Editing a minibinder against an Activator of Hsp90 ATPase 1 family protein

The target is an Activator of Hsp90 ATPase 1 family protein from Cytophagales.

Target sequence: MSNKLTLKTSVLIQASVSEVWDALTNPVPVKAYFFGTNLLTDWTVGDPIRFTGVWDGGAYEDKGMVPAFVPERYLSYNYWSSFSGMEDVPEHYVAIAYIVESVEQGTQLTVTQNKRKDEEAWAHSEKSRQILLAEMKKLLGK

Starting minibinder sequence: MSEYFSKEEIKEFKKLAKKVLKEYLLDYGDPDIDLKYAEIVAPMFDEDEVTLVFIFQKNKKDPTKYNLVVNFKDDGSAKLIAFEKID

The two are predicted to dock like this:
Amino acid sequence: MSNKLTLKTSVLIQASVSEVWDALTNPVPVKAYFFGTNLLTDWTVGDPIRFTGVWDGGAYEDKGMVPAFVPERYLSYNYWSSFSGMEDVPEHYVAIAYIVESVEQGTQLTVTQNKRKDEEAWAHSEKSRQILLAEMKKLLGK
Amino acid sequence: MSEYFSKEEIKEFKKLAKKVLKEYLLDYGDPDIDLKYAEIVAPMFDEDEVTLVFIFQKNKKDPTKYNLVVNFKDDGSAKLIAFEKID
């Protein structure tokens, strides 16, 4: 296995599972905490997912597919970025998964993202993921 | 899946996934669950474990489709993460 590198982060959010799930899946809160990014998907297993936005004067698009969607429990998607500099083939897609769990203190949100050594264009998405989780937690009242 | 796992490993994953699903569904389960033709997608690797998503029709007689998410560890253990009907 050459793809052993993953980024795994857990955060406790003092909100209900439903509120956290809405923040993950509803384009409205996504736009708020994801710095104006538009989430475009119907969350149907096998259907596309897109994230579009503007940064530093340029439009960007991440696109992929939703292989798993279990309401209020688990979702995953993969994506390829138009800025990656890599060929749009399955081997260059990055996978990400979210697990939500009700716990005594609120909702535990776990994010796992597969990282490939040769995908530098999305490497800072790792840091951005931490920032996004912090913004989501702030939006939901911790 | 063949880029990550042998045919024998895939069979073992399906066997183990069937076992944990049947245990989860003990009070509700149909014992005739068939993962033979399940599509396995979206591997998430993390050190000594992998999480796999299975998309399958319940069995030949029941066309209902499901998502099953299972975490597998190197020690041979498995944990059901999520299970849901696809509509």

Every structure and every effect on binding described here comes from computation, with nothing measured at the bench.

What happens with an edit of M to S at position 44? In the binder's second strand, M44 nestles against target residues A95, I96, A97, T112, Q113 and N114. The variant underperforms in silico, so the starting design remains the parent sequence, the one on which the next step builds. No reliable bound structure emerges, but serine is probably too short and polar to cover the surface that methionine does.

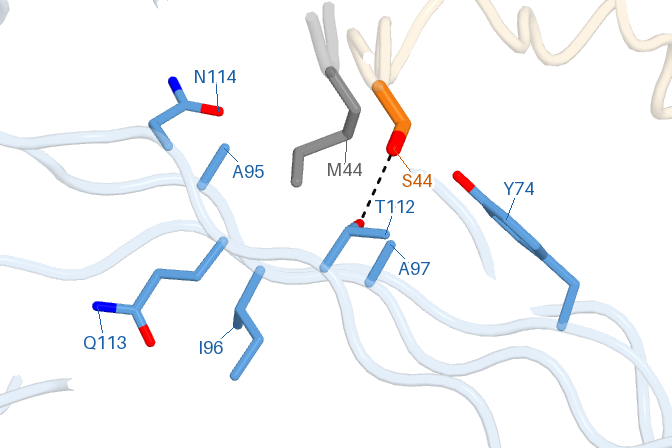
M to S at binder position 44, with the old side chain gray, the new one orange and target residues, including A95, I96, T112 and N114, blue. In every panel, a dashed line is a polar contact in that particular model; the description keeps to bonds found in a majority of the models.

How does V to G at position 41 fare? V41, in the binder's first strand, rests against the target's P67. This variant scores far below the parent sequence, and its placement on the target is uncertain. Glycine leaves no side chain to meet the proline ring, and its flexibility may also loosen the strand.

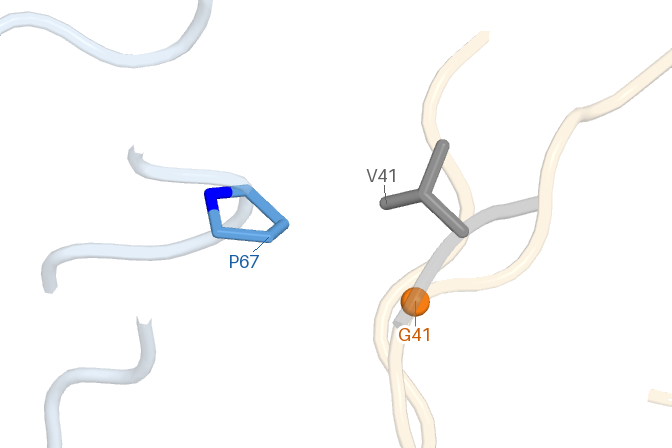
V to G at binder position 41, beside target P67.

What about V to L at position 69? This valine lies in the binder's fourth strand and contacts target Y74. The edit is predicted to impair binding and yields no dependable model of the complex. Leucine is also hydrophobic, but it reaches farther and is less inclined to form a strand, so the problem may be one of shape.

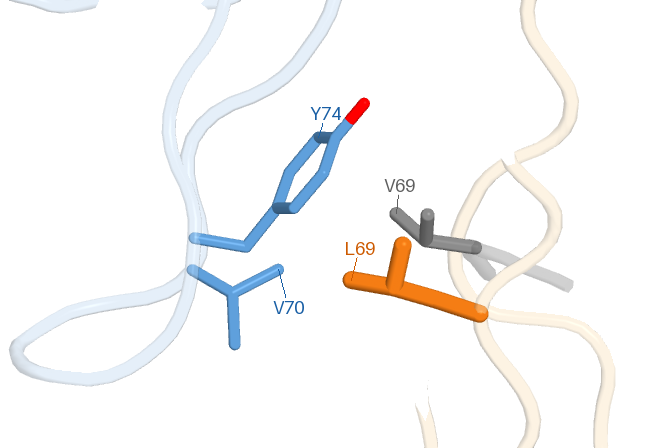
V to L at binder position 69, with target V70 and Y74.

Does Y to Q at position 4 make a difference? Y4 sits in a loop near the start of the binder and only grazes target N3 and R116. The variant scores below the parent sequence, with no clear binding arrangement. Such faint contacts do not explain the loss, though the aromatic ring might support the binder's own fold.

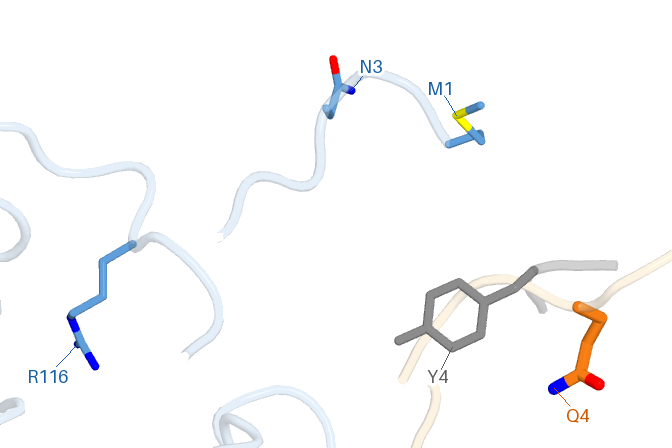
Y to Q at binder position 4, near target M1, N3 and R116.

What comes of A to L at position 82? From the binder's fifth strand, A82 sets its methyl group against target V70. Leucine underperforms by a wide margin in silico. Its contacts cannot be assigned with confidence, but a plausible reading is that the two proteins approach too closely here to admit a larger side chain.

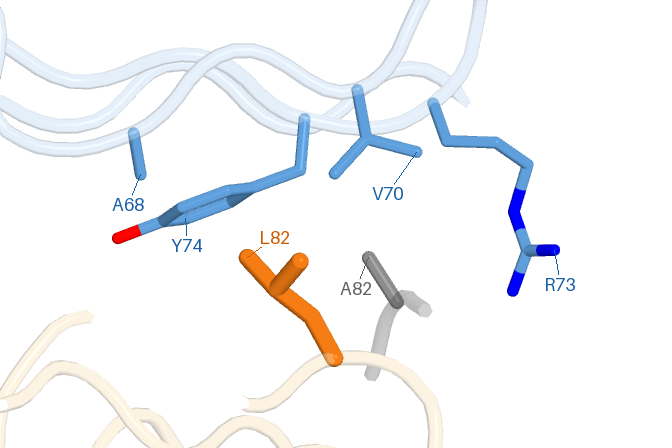
A to L at binder position 82, with target A68, V70, R73 and Y74.

How does the design respond to N to D at position 67? The binder's N67, in the fourth strand, lies against target A68. The edit is predicted to impair binding severely, and the bound position is left unresolved. Aspartate has nearly the same shape as asparagine, which points to chemistry: it gives up the amide's ability to donate hydrogen bonds and brings a charge that may be costly to bury.

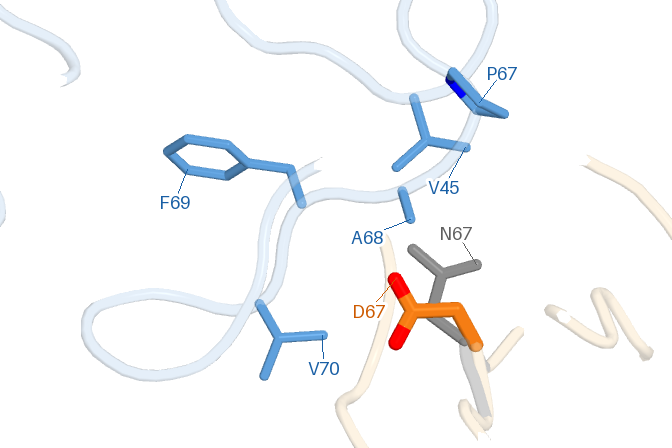
N to D at binder position 67, with the variant laid onto the parent sequence's pose near target V45, P67, A68, F69 and V70.

And F to D at position 83? F83 belongs to the binder's fifth strand and makes only glancing contact with target V70. This step scores below the parent sequence and gives no trustworthy complex. Lost target contact hardly accounts for that. Replacing a large hydrophobic residue with a charged one that favors strands poorly may instead unsettle the binder.

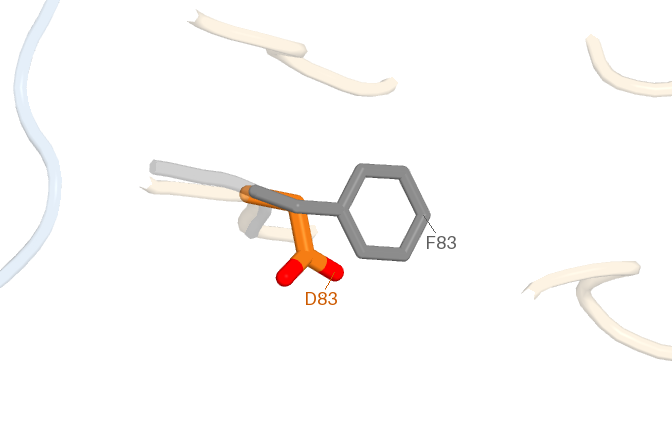
F to D at binder position 83, with no target residue close enough to be drawn.

What does A to Q at position 42 do? A42 is in a binder loop, where it touches target P67. The variant far outperforms the starting design in silico and becomes the parent sequence. Q42 keeps the contact with target P67, reaches A95, and forms hydrogen bonds to S76, N78 and the backbone of Y77. Its long, amide-tipped side chain appears to satisfy polar groups that alanine cannot, outweighing a lost hydrogen bond between binder D46 and target T6.

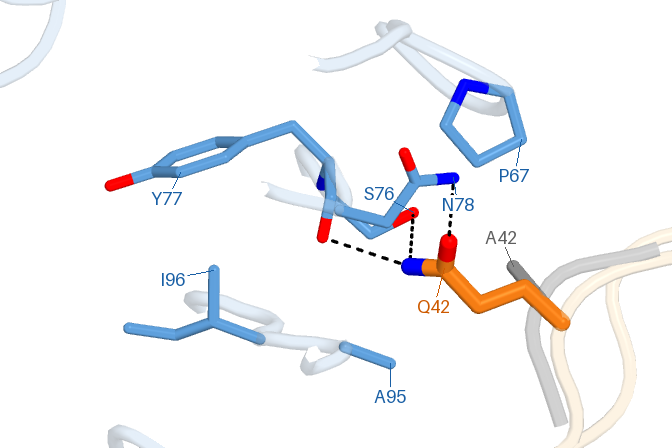
A to Q at binder position 42, with target P67, S76, Y77, N78, A95 and I96.

With Q42 in place, what is the effect of T to I at position 51? T51, in the binder's third strand, just brushes target Y74. The edit is predicted to impair binding and is dropped. Both I51 and binder V53 now press against that tyrosine, while binder I55 loses contact with target V45. The extra packing may come at the price of a poorer fit elsewhere.

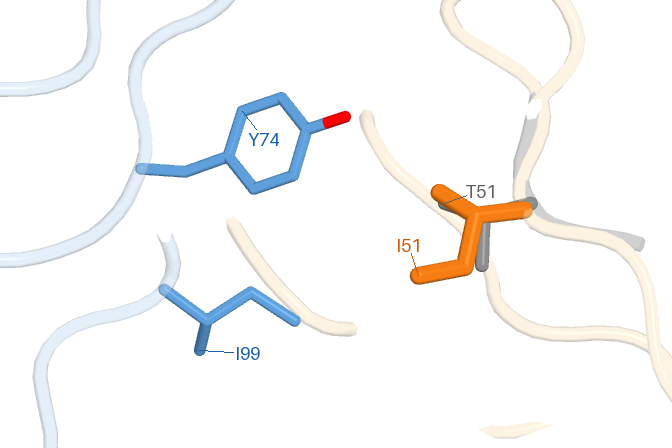
T to I at binder position 51, near target Y74 and I99.

How about A to R at position 82? The binder's alanine here still sits against target V70. Arginine scores far below the parent sequence, and no convincing bound arrangement is found. Since a hydrophobic leucine and a charged arginine both cost so much, size is the likeliest shared problem.

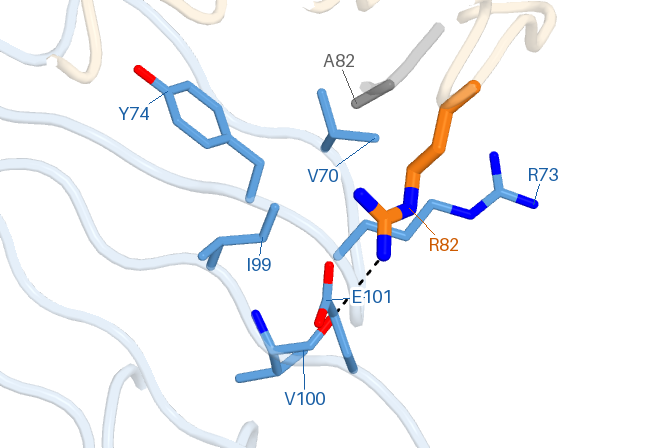
A to R at binder position 82, with target residues including V70, R73, Y74 and E101.

Where does V to M at position 69 lead? Binder V69 is the fourth-strand residue that leans on target Y74. The variant underperforms heavily in silico, leaving its contacts uncertain. Methionine is more flexible than leucine, yet neither matches valine, which suggests that the space beside the tyrosine suits a short side chain branched close to the backbone.

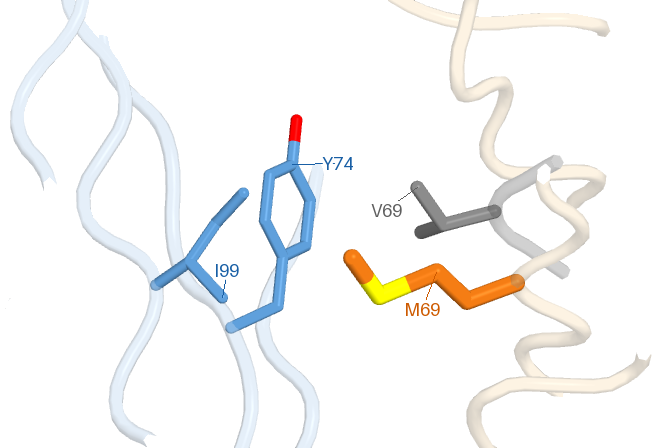
V to M at binder position 69, beside target Y74 and I99.

What follows from V to F at position 41? The partner of this binder valine is target P67. The variant scores about level with the parent sequence, which keeps its valine. F41 covers target M65 as well as P67, and binder V53 and I55 also meet that proline. Taken with the glycine result, this suggests that a hydrophobic side chain is useful here, while bulk beyond valine adds little.

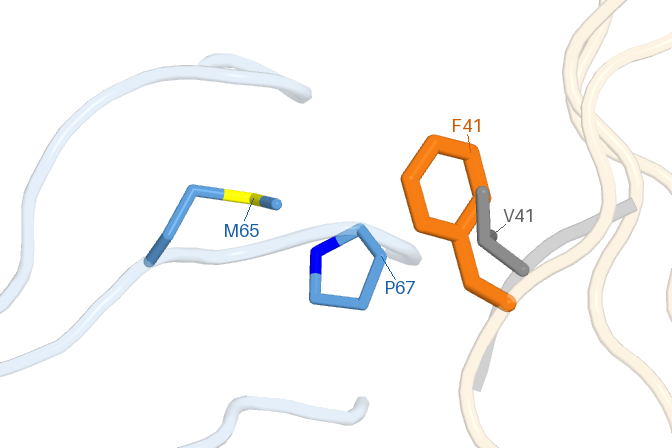
V to F at binder position 41, with target M65 and P67.

Does D to K at position 87 matter? D87 ends the binder chain and has no consistent contact with the target. The edit is predicted to improve binding, and it joins Q42 in the parent sequence. K87 has no regular partner either, although binder D46 now rests against target T6. Direct contacts do not explain the gain; a longer-range effect of reversing the charge is one possibility.

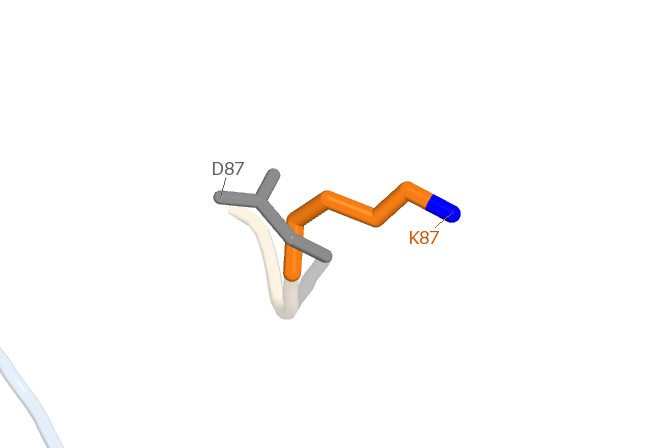
D to K at binder position 87, with no target residue near enough to show.

What is the result of M to K at position 44? Binder M44 spans the target strands that carry A95 to A97 and T112 to N114. Lysine scores far below the parent sequence, and the complex cannot be modelled reliably. It has about the reach of methionine but ends in a charge that is probably hard to bury here. Together with serine, it suggests that this site needs both length and nonpolar character.

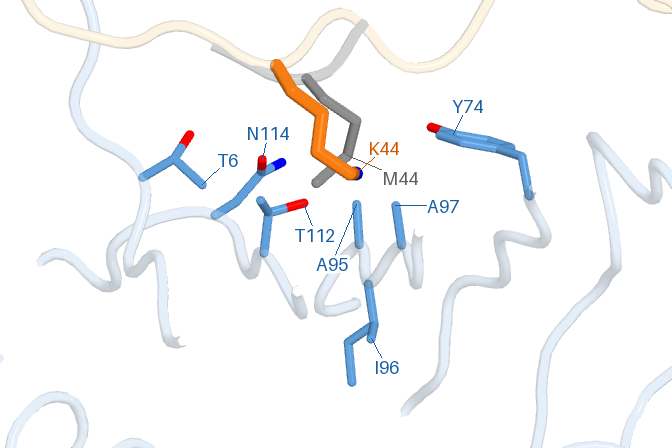
M to K at binder position 44, with target residues including A95, I96, A97, T112 and N114.

How does V to S at position 53 compare? V53 projects from the binder's third strand onto target A68. Predicted binding is essentially unchanged, and the edit is not kept. S53 only skims target A68 and Y74, and binder N67 loses a hydrogen bond to the backbone of target P67. The valine's packing seems to contribute fairly little.

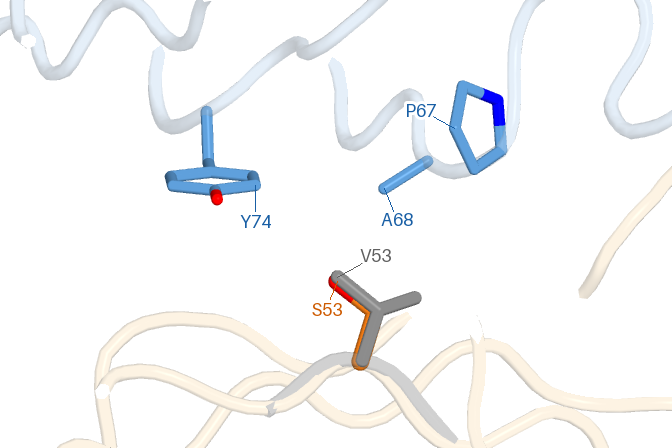
V to S at binder position 53, near target P67, A68 and Y74.

What about E to K at position 47? E47 occupies a binder loop and has no lasting contact with the target. The variant performs on a par with the parent sequence in silico, so glutamate stays. K47 finds no stable partner, while binder E49 gains a salt bridge to target K8 and binder I55 slips off target V45. These shifts may cancel, and swapping an acidic residue for lysine is evidently no general recipe.

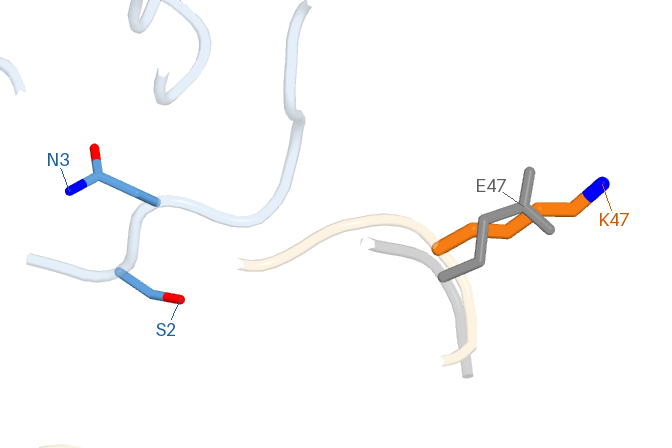
E to K at binder position 47, with target S2 and N3.

What happens with E to G at position 84? E84, in the binder's fifth strand, lies against target V70. This step scores above the parent sequence and is carried forward with Q42 and K87. G84 scarcely reaches the valine, but the backbone of binder P43 gains a hydrogen bond to target N114, and binder I81 meets target I99. Meanwhile, binder Q42 loses its hydrogen bond to target N78, and binder M44 and D46 lose contact with target A97 and T6, respectively. Removing the glutamate may let the binder settle differently, though this mixed exchange singles out no cause.

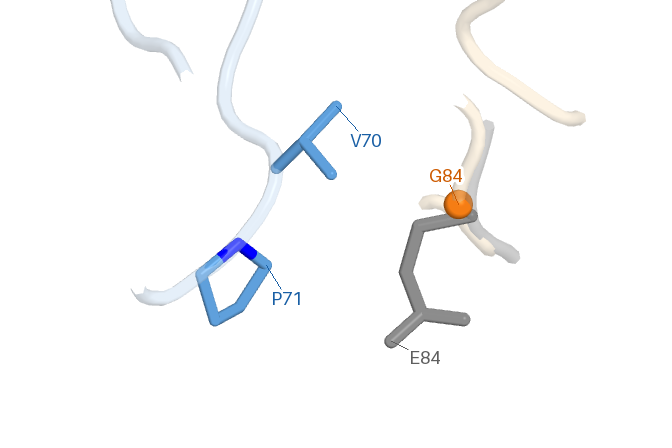
E to G at binder position 84, beside target V70 and P71.

How does V to W at position 53 turn out? In the parent sequence, this valine contacts target A68. Tryptophan is predicted to impair binding sharply, even though it spreads across target P67, A68, Y74 and S76. Binder Q42 trades its hydrogen bond with target S76 for one with N78, and binder D46 returns to target T6. However, binder P43 loses its bond to target N114, and binder M44 leaves target Q113. The large ring probably pushes the binder's 42 to 44 segment out of its preferred seat.

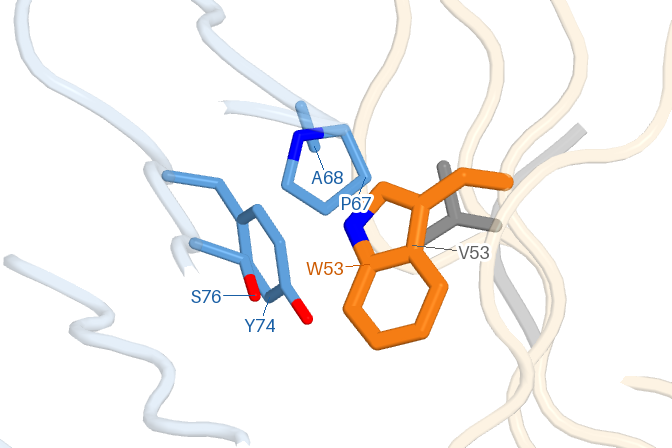
V to W at binder position 53, with target P67, A68, Y74 and S76.

What does T to I at position 51 do alongside G84 and K87? Binder T51 again has only a light touch on target Y74. This time the variant roughly ties with the parent sequence in silico, and threonine is retained. I51 merely grazes target Y74 and I99. Binder M44 and V53 gain contact with target A97 and Y74, respectively, while binder I55 and I81 lose target V45 and Y74. In both backgrounds, the edit seems to redistribute packing without a net benefit.

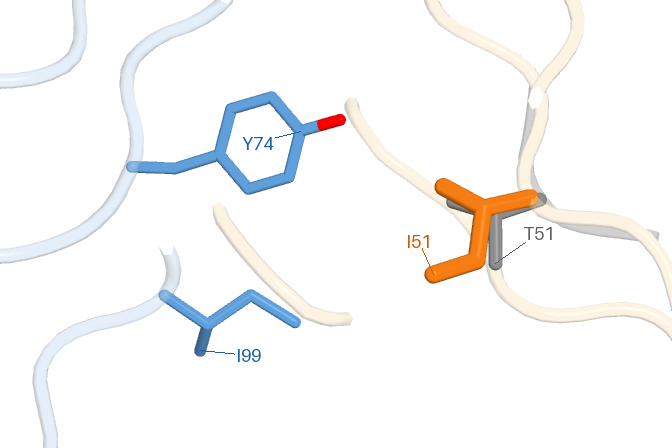
T to I at binder position 51, shown with target Y74 and I99.

The best design of the series combines A to Q at position 42, E to G at position 84 and D to K at position 87. It scores far above the starting design, and its interface is predicted with confidence.

Final sequence: MSEYFSKEEIKEFKKLAKKVLKEYLLDYGDPDIDLKYAEIVQPMFDEDEVTLVFIFQKNKKDPTKYNLVVNFKDDGSAKLIAFGKIK

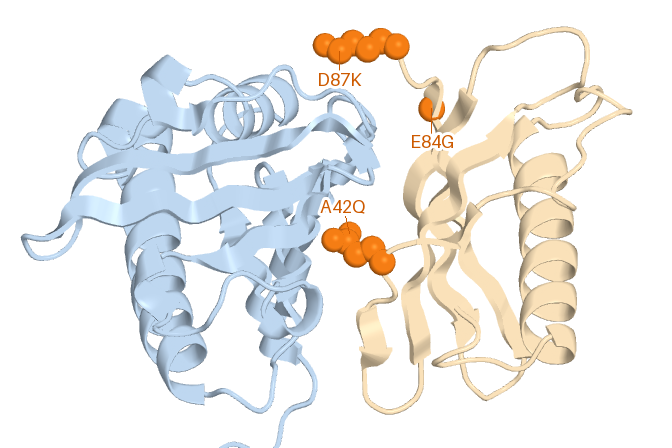
The whole final complex, with the target pale blue, the binder pale orange and the side chains that differ from the start as orange spheres.

The predictions favor a binder that meets this target's strands through positions 42 to 44. Glutamine at 42 touches target P67 and A95 and forms hydrogen bonds to S76 and the backbone of Y77. The backbone of binder P43 bonds to target N114, and position 44 does best with a long, uncharged methionine lying across target A95, I96 and T112 to N114. Next door, binder position 41 favors a hydrophobic residue, with valine and phenylalanine about equal.

Around target A68, V70 and Y74, the predictions favor compact side chains: valine at binder position 69, alanine at 82 and asparagine at 67, whose neutral amide bonds to the backbone of target P67 and F69 in the final model. Glycine is preferred to glutamate at binder position 84, and lysine to aspartate at 87, for less certain reasons. Binder I55 and I86 cover target V45, and binder I81 meets target Y74 and I99, though no edit tests them.

In the binder, the predictions argue against tryptophan at 53, longer side chains at 69 or 82, serine or lysine at 44, aspartate at 67 and glycine at 41. They also favor keeping Y4 and F83, despite their faint target contacts. Simply touching more of this target is no guarantee of better predicted binding, since an added contact can come with the loss of others.